User: I have a 67-residue minibinder designed against a tetratricopeptide repeat protein from Aeromonas. How does it sit?

Target: MPGRVILGGLLACLVSGALAQETVRPVPWLLEQVRIGEARGREDLVSNSLYSLSLVEPDHPELLAAQARQALRQGKTREAGALLARLGKQDPDSALYRQGMANLALNEPARRQQLQ

Starting binder: NNKTVEELLEQAEERMKFQEEQKEIVKAALASGKLSEEERAELEQKLRDIELLQRLIRKKMERLRAQ

Computed backbone of the complex, before any changes:
């Protein structure tokens, strides 16, 4: 694989993570990699970042929300629902939970058919 | 998720390989010699964070193998 494409994306992640790294914790730069991967359609980057986040903070609300978004992109609505249920149990009033539940509802077969 | 222990070990090995690749990229950037003091410190911290993630993956693999 040409290193230029990989290096370019990785350098952006490294620079973005540096401002948050005085705490010696990888969570902020892993979340940034998820954001970049989602914005650029890089599911390999998303999956690797989510795996690493799950090792460091398995119940982090941003992790659960991103895992649910990934599950929905893959058509795994039951998995997304379970992840969002965990997020809602932590904080039912969060915007992450509400947005995730709205996205889940739009992806249900009967609701999606109705909205088309 | 219904993944077997073998499948989880394969996943963990793939994630370890990804971290090795990231570590080599960071090491190459550090060796370039064209970094400000701040940029060097940021990359050195990233290397430590990658090494932490590798330790966590290794610990997970040990737990899986003990099954």
């Amino acid at each position: 694989m040409p290193g230029r494409v990989i290096l370019g994306g990785l350098l952006a992640c490294l620079v973005s993570g540096a401002l948050a790294q005085e705490t010696v914790r990888p969570v902020p730069w892993l979340l940034e990699q998820v954001r970049i991967g989602e914005a650029r359609g890089r599911e390999d980057l998303v999956s690797n970042s989510l795996y690493s986040l799950s090792l460091v903070e398995p119940d982090h609300p941003e992790l659960l929300a991103a895992q649910a978004r990934q599950a929905l992109r893959q058509g795994k609505t039951r998995e997304a629902g379970a992840l969002l249920a965990r997020l809602g149990k932590q904080d039912p009033d969060s915007a992450l939970y509400r947005q995730g539940m709205a996205n889940l509802a739009l992806n249900e077969p009967a609701r999606r058919q109705q909205l088309q | 998720n219904n993944k077997t222990v073998e499948e989880l070990l394969e996943q963990a090995e793939e994630r370890m390989k990804f971290q090795e690749e990231q570590k080599e990229i960071v090491k190459a950037a550090l060796a370039s010699g064209k970094l400000s003091e701040e940029e060097r410190a940021e990359l050195e911290q990233k290397l430590r964070d990658i090494e932490l993630l590798q330790r966590l993956i290794r610990k997970k693999m040990e737990r899986l193998r003990a099954q």

Advisor: All structures and binding effects here are predicted by computation, not measured. On the binder's first helix, Q11 touches target Y51, R15 lies against S47, N48 and Y51, and F18 meets N48. Binder R15 and Q19 hydrogen-bond to target N48 and S52, respectively.

On the second helix, L43 and K46 reach target L14, while K46, D49 and L53 gather around target W29. Binder L52 meets target P26, L53 also touches L30 and S52, and L56 and I57 share L55, with I57 reaching Y51 too. This design is the first incumbent, the best so far, on which substitutions are made.

User: Take I to W at position 57, where isoleucine touches target Y51 and L55. Would this variant be predicted to bind less well than the incumbent?

Advisor: Yes, far less well. No reliable pose emerges, but the bulky indole may not fit between those target side chains.

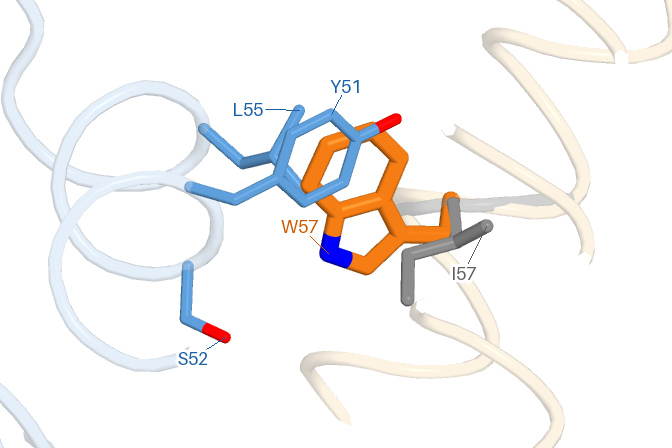
I to W at position 57, overlaid on the earlier pose, with the old side chain gray, the new one orange, and target Y51, S52 and L55 blue. Each close-up shows one of several predicted models, with close polar atoms joined by dashes; the text goes by what most predictions agree on, which may be fewer bonds.

User: Binder L56 rests against target L55. Is predicted binding better after L to I at position 56, or not?

Advisor: Not better. It's worse, and the binder's placement is uncertain. Isoleucine is the same size but branches nearer the backbone, so shape probably matters here.

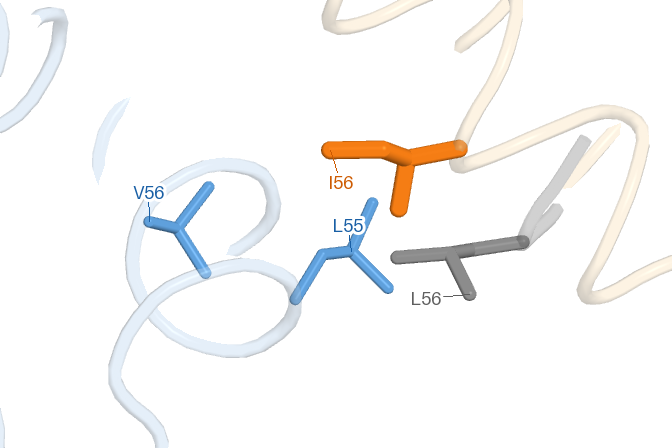
L to I at position 56, beside target L55 and V56.

User: I need a binder at least as good as the incumbent. Does I to Y at position 57, the contact with target Y51 and L55, clear that bar?

Advisor: No, it is predicted to fall far short, with no dependable pose. Together with tryptophan, this suggests that the site suits an aliphatic side chain better than a large ring.

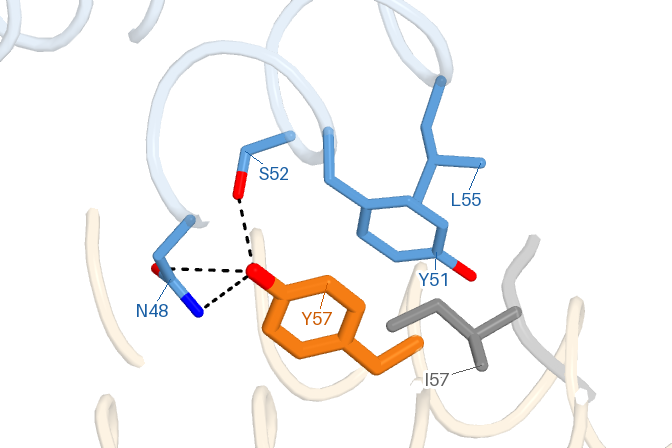
I to Y at position 57, near target N48, Y51, S52 and L55.

User: Binder R15 touches target S47, N48 and Y51, hydrogen-bonding to N48. Would R to Y at position 15 weaken predicted binding?

Advisor: No, it stays about the same, and the incumbent stands. Tyrosine covers the same residues without the hydrogen bond, while binder Q11 loses target Y51. That bond appears dispensable.

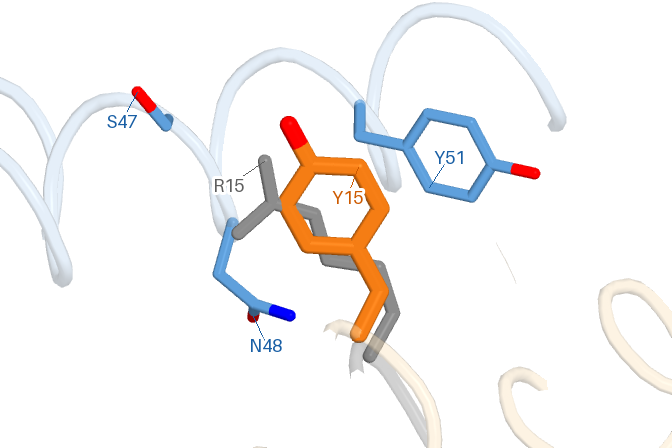
R to Y at position 15, with target S47, N48 and Y51.

User: Does F to E at position 18, where the ring meets target N48, improve binding or not?

Advisor: It doesn't. Predicted binding is far worse, and the binder cannot be placed with confidence. Losing the ring's surface may hurt, as may putting a negative charge near target D44.

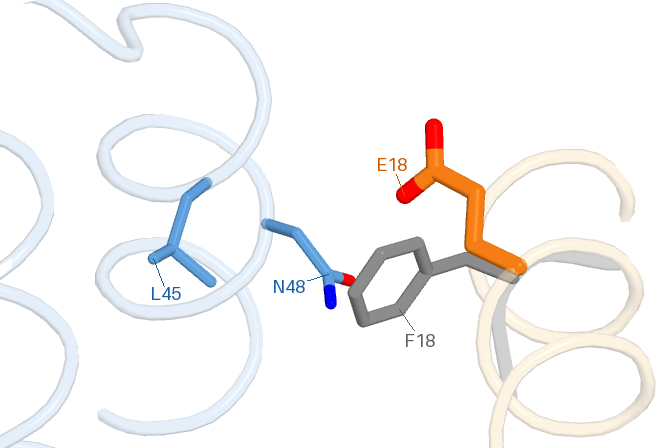
F to E at position 18, beside target L45 and N48.

User: R to I at position 15 replaces the arginine against target S47, N48 and Y51. Does it at least match the incumbent?

Advisor: No, its computed binding falls far short, and the pose is unresolved. Unlike arginine and tyrosine, isoleucine branches at the beta carbon and has little reach, which may fit this surface poorly.

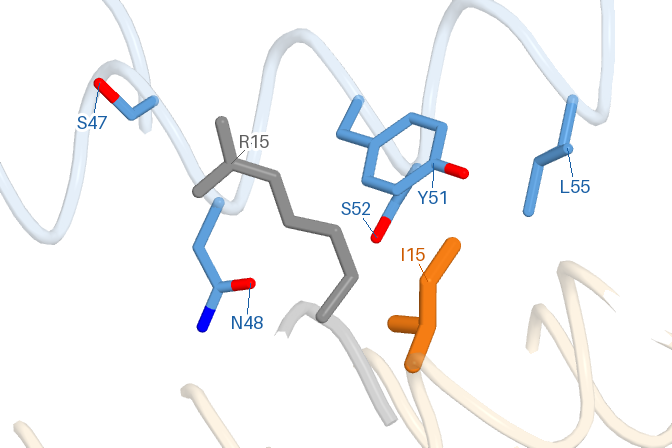
R to I at position 15, near target S47, N48, Y51, S52 and L55.

User: Binder D49 touches and hydrogen-bonds to target W29. Would D to N at position 49 bind less well?

Advisor: No, it is predicted to bind better, and becomes the incumbent. The pose shifts, and N49 stays against W29 without the hydrogen bond. Asparagine is similar in size but neutral, so removing charge beside a largely nonpolar patch may be what helps.

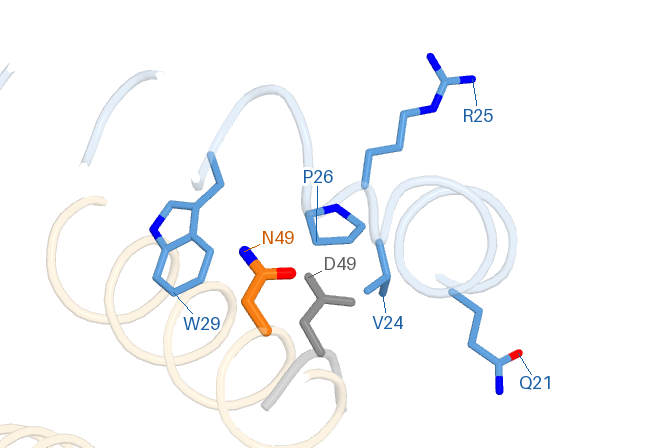
D to N at position 49, with target Q21, V24, R25, P26 and W29.

User: Binder L53 sits among target W29, L30 and S52. Is binding better after L to N at position 53, or not?

Advisor: No, the prediction is far worse and offers no trustworthy pose. A small polar amide is probably a poor replacement for leucine against tryptophan and leucine.

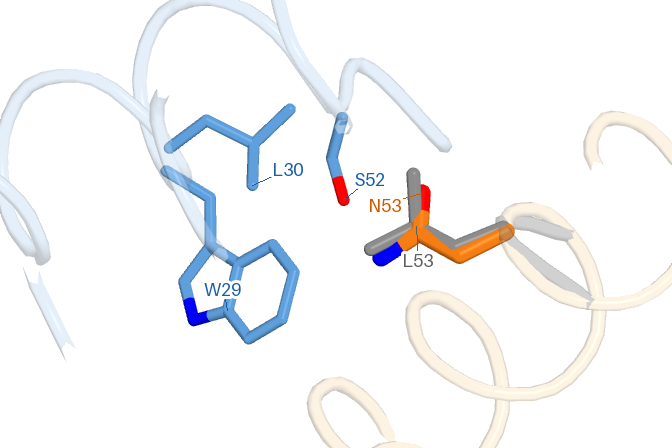
L to N at position 53, overlaid on the earlier pose, with target W29, L30 and S52.

User: Is R to T at position 15, where arginine meets target S47, N48 and Y51, at least as good as the incumbent?

Advisor: No, predicted binding falls short. In a shifted pose, T15 keeps N48, including the hydrogen bond, and Y51, but loses S47. Binder A12 gains target Y51, and binder F18 gains L45. Like isoleucine, threonine is beta-branched, which may compromise the helix or its fit.

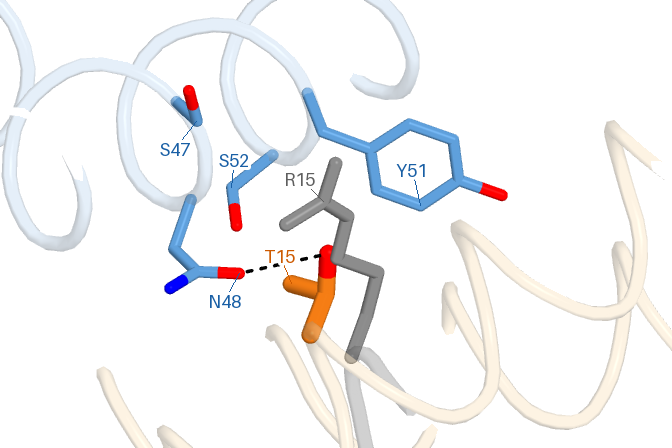
R to T at position 15, near target S47, N48, Y51 and S52.

User: Would L to E at position 53, replacing the leucine against target W29, L30 and S52, bind less well?

Advisor: Yes, far less well in the prediction, with no settled placement. Glutamate generally suits helices, so the likelier problem, as with asparagine, is a polar group in a hydrophobic contact.

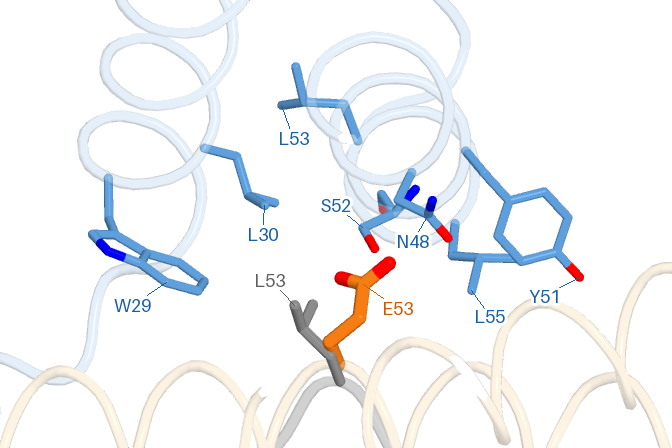
L to E at binder position 53, overlaid on the earlier pose, with target residues including W29, L30 and S52.

User: Binder F18 touches target N48. Is predicted binding better after F to W at position 18, or not?

Advisor: Better, yes, by a large margin, so W18 joins N49 in the incumbent. It keeps N48, reaches target L45 and hydrogen-bonds to target D44, although binder L53 loses W29. The indole probably helps by offering both a broader surface and an NH donor that phenylalanine lacks.

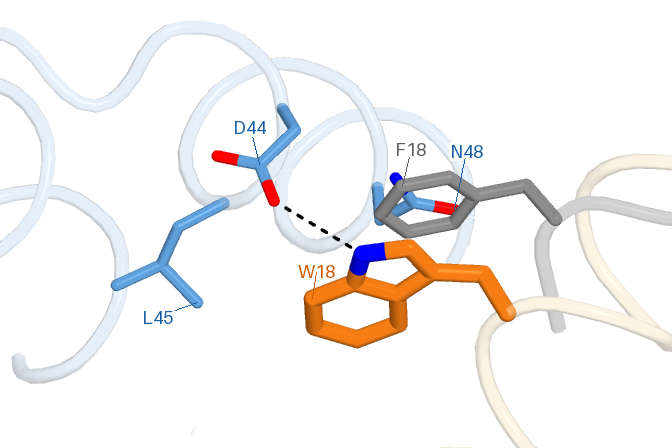
F to W at position 18, with target D44, L45 and N48.

User: Binder Q19 now only grazes target S52. Does Q to D at position 19 meet the incumbent's standard?

Advisor: No, it is predicted to fall far below it, without a reliable pose. So faint a contact doesn't explain the loss. Aspartate's charge or its low helix propensity might.

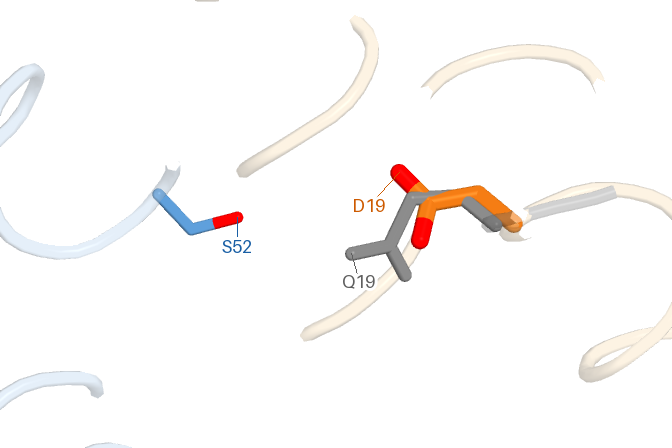
Q to D at position 19, overlaid on the earlier pose, beside target S52.

User: Binder N49 lies against target W29. Would N to E at position 49 weaken binding?

Advisor: Yes, predicted binding is far weaker. E49 still touches W29, which gains binder L53 and loses binder K46. That exchange explains little, but both acids fare worse than asparagine, suggesting that negative charge is unwelcome here.

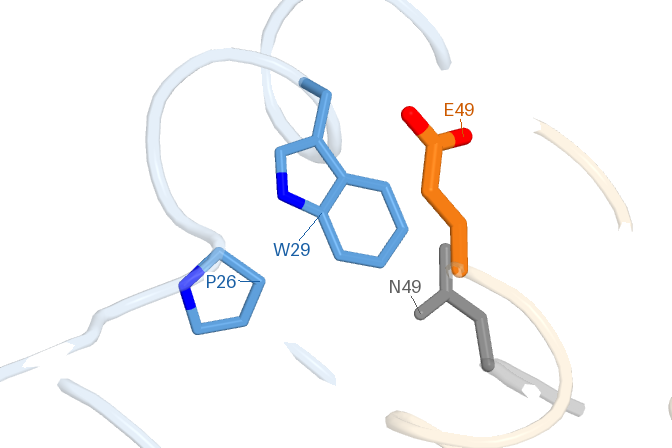
N to E at position 49, with target P26 and W29.

User: And N to M at position 49, replacing that same contact with target W29: better or not?

Advisor: Better in the prediction, and M49 is carried forward with W18. Methionine spans target V24, P26 and W29, while binder W18 adds packing against D44. A flexible nonpolar chain seems to cover this hydrophobic patch more fully than the short amide.

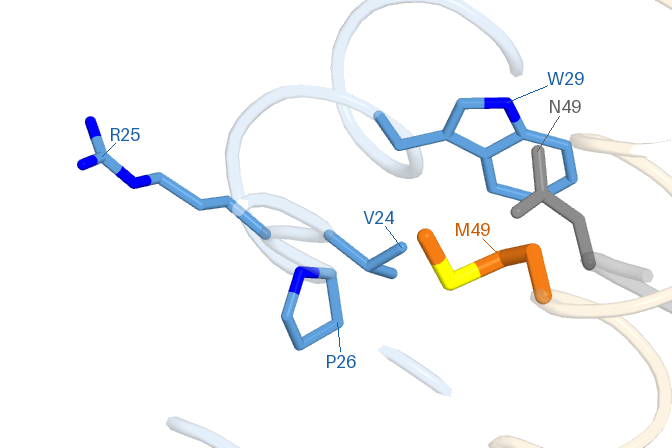
N to M at position 49, near target V24, R25, P26 and W29.

User: Binder K46 also leans on target W29. Does K to A at position 46 at least equal the incumbent?

Advisor: Yes, it roughly matches it in predicted binding, without replacing it. The pose shifts, A46 hardly reaches W29, and binder Q45 picks up target V24. Either the lysine contributes little or the new contact compensates.

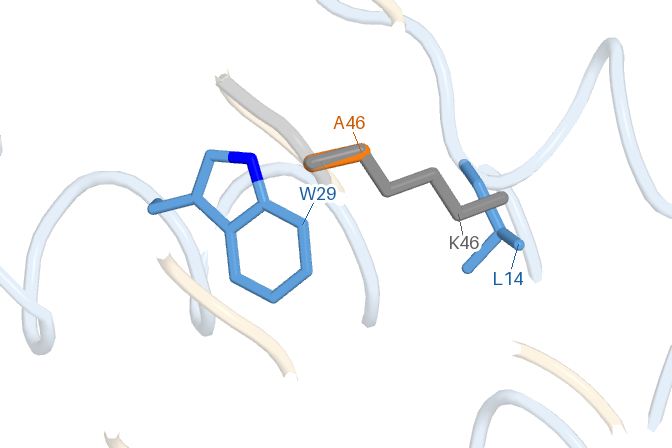
K to A at position 46, with the old binder overlaid on the new pose, near target L14 and W29.

User: With M49 in place, Q19 still just brushes target S52. Would Q to D at position 19 bind less well on this background?

Advisor: Yes, it is again predicted to bind far less well, and its pose is uncertain. The penalty seems to belong to aspartate here, whether position 49 holds asparagine or methionine.

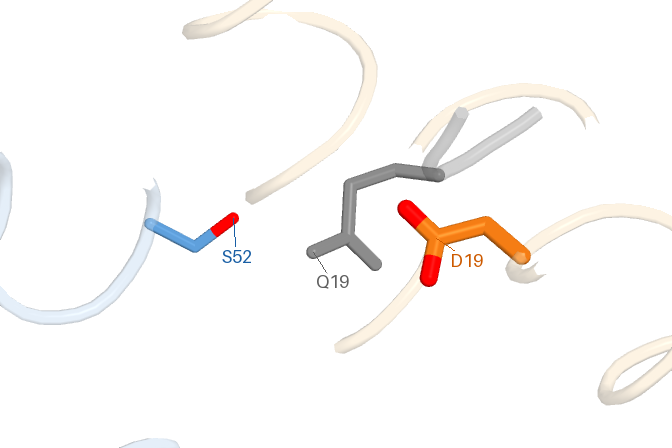
Q to D at position 19, beside target S52.

User: Binder L52 touches target P26. Does L to Y at position 52 improve predicted binding, or not?

Advisor: No, it is essentially unchanged, so leucine stays. Tyrosine keeps P26 and adds target V24, while binder W18 loses its packing against D44. The gain and loss may offset each other.

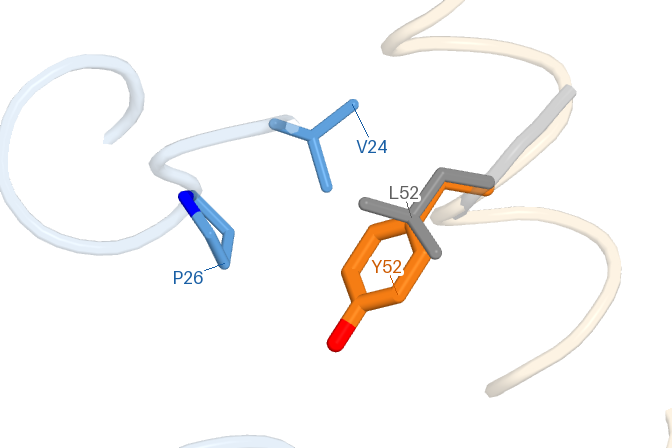
L to Y at position 52, with target V24 and P26.

User: Does R to H at position 15, replacing the arginine along target S47, N48 and Y51, hold up against the incumbent?

Advisor: Yes, it is predicted to be about level, and arginine is retained. Histidine loses S47 but keeps Y51 and N48, including the hydrogen bond. Threonine makes those contacts too, so histidine's flat ring and lack of beta-branching may account for the difference.

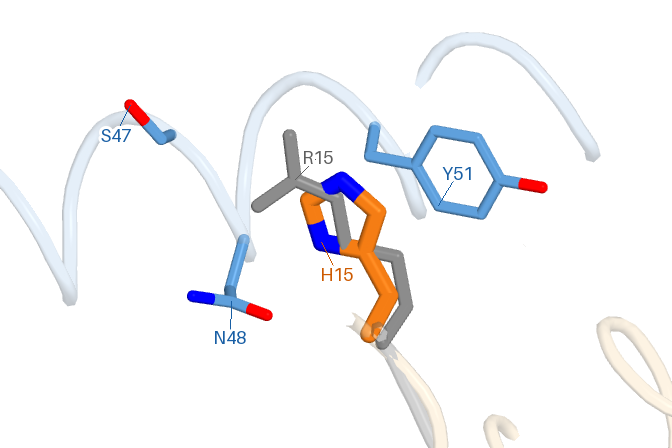
R to H at position 15, near target S47, N48 and Y51.

User: Binder R48 makes only glancing contact with target Q21. Would R to H at position 48 bind less well?

Advisor: No, it is expected to bind about as well, and the incumbent stays. Histidine settles against Q21, but this contact may be too peripheral to matter.

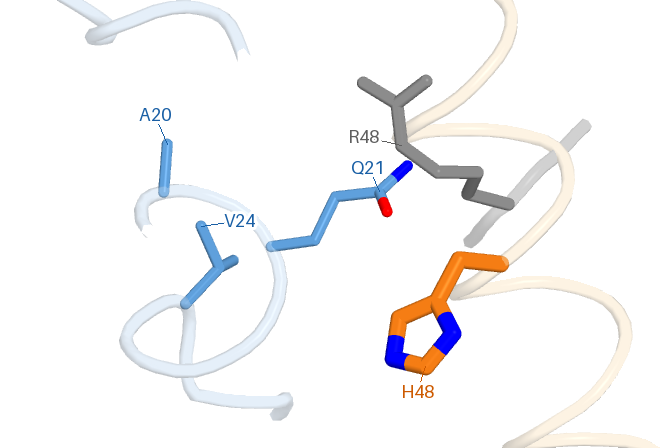
R to H at position 48, with target A20, Q21 and V24.

User: Which design is best overall?

Advisor: The one with F to W at position 18 and D to M at position 49, reached by way of asparagine. It is predicted to bind far better than the start, with a confidently modelled interface.

Its sequence: NNKTVEELLEQAEERMKWQEEQKEIVKAALASGKLSEEERAELEQKLRMIELLQRLIRKKMERLRAQ

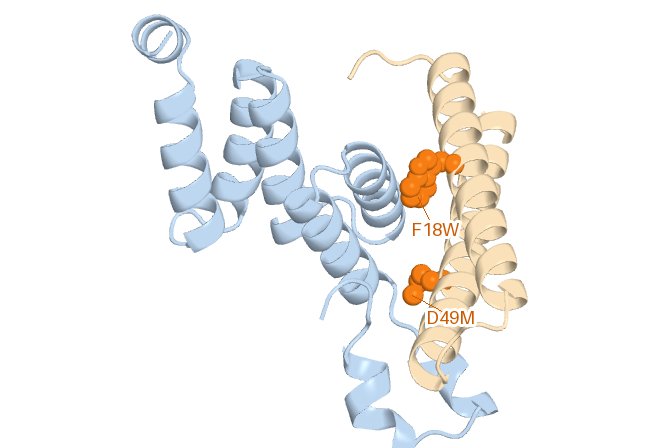
The final complex, with the target pale blue, the binder pale orange, and side chains that differ from the start as orange spheres.

User: What does this target want from a binder?

Advisor: On the first helix, the predictions favor tryptophan at 18, covering target L45 and N48 and donating a hydrogen bond to D44. Position 15, against target N48 and Y51, accepts arginine, tyrosine or histidine.

On the second helix, they favor nonpolar side chains of the appropriate shape: methionine at 49 across target V24, P26 and W29, leucine at 53 against L30 and S52, isoleucine at 57 against Y51, and leucine over isoleucine at 56. Positions 46, 48 and 52 look more forgiving, though each has only one variant as evidence.

They argue against acidic residues at 18, 19, 49 and 53, asparagine at 53, beta-branched residues at 15, and large aromatic rings at 57.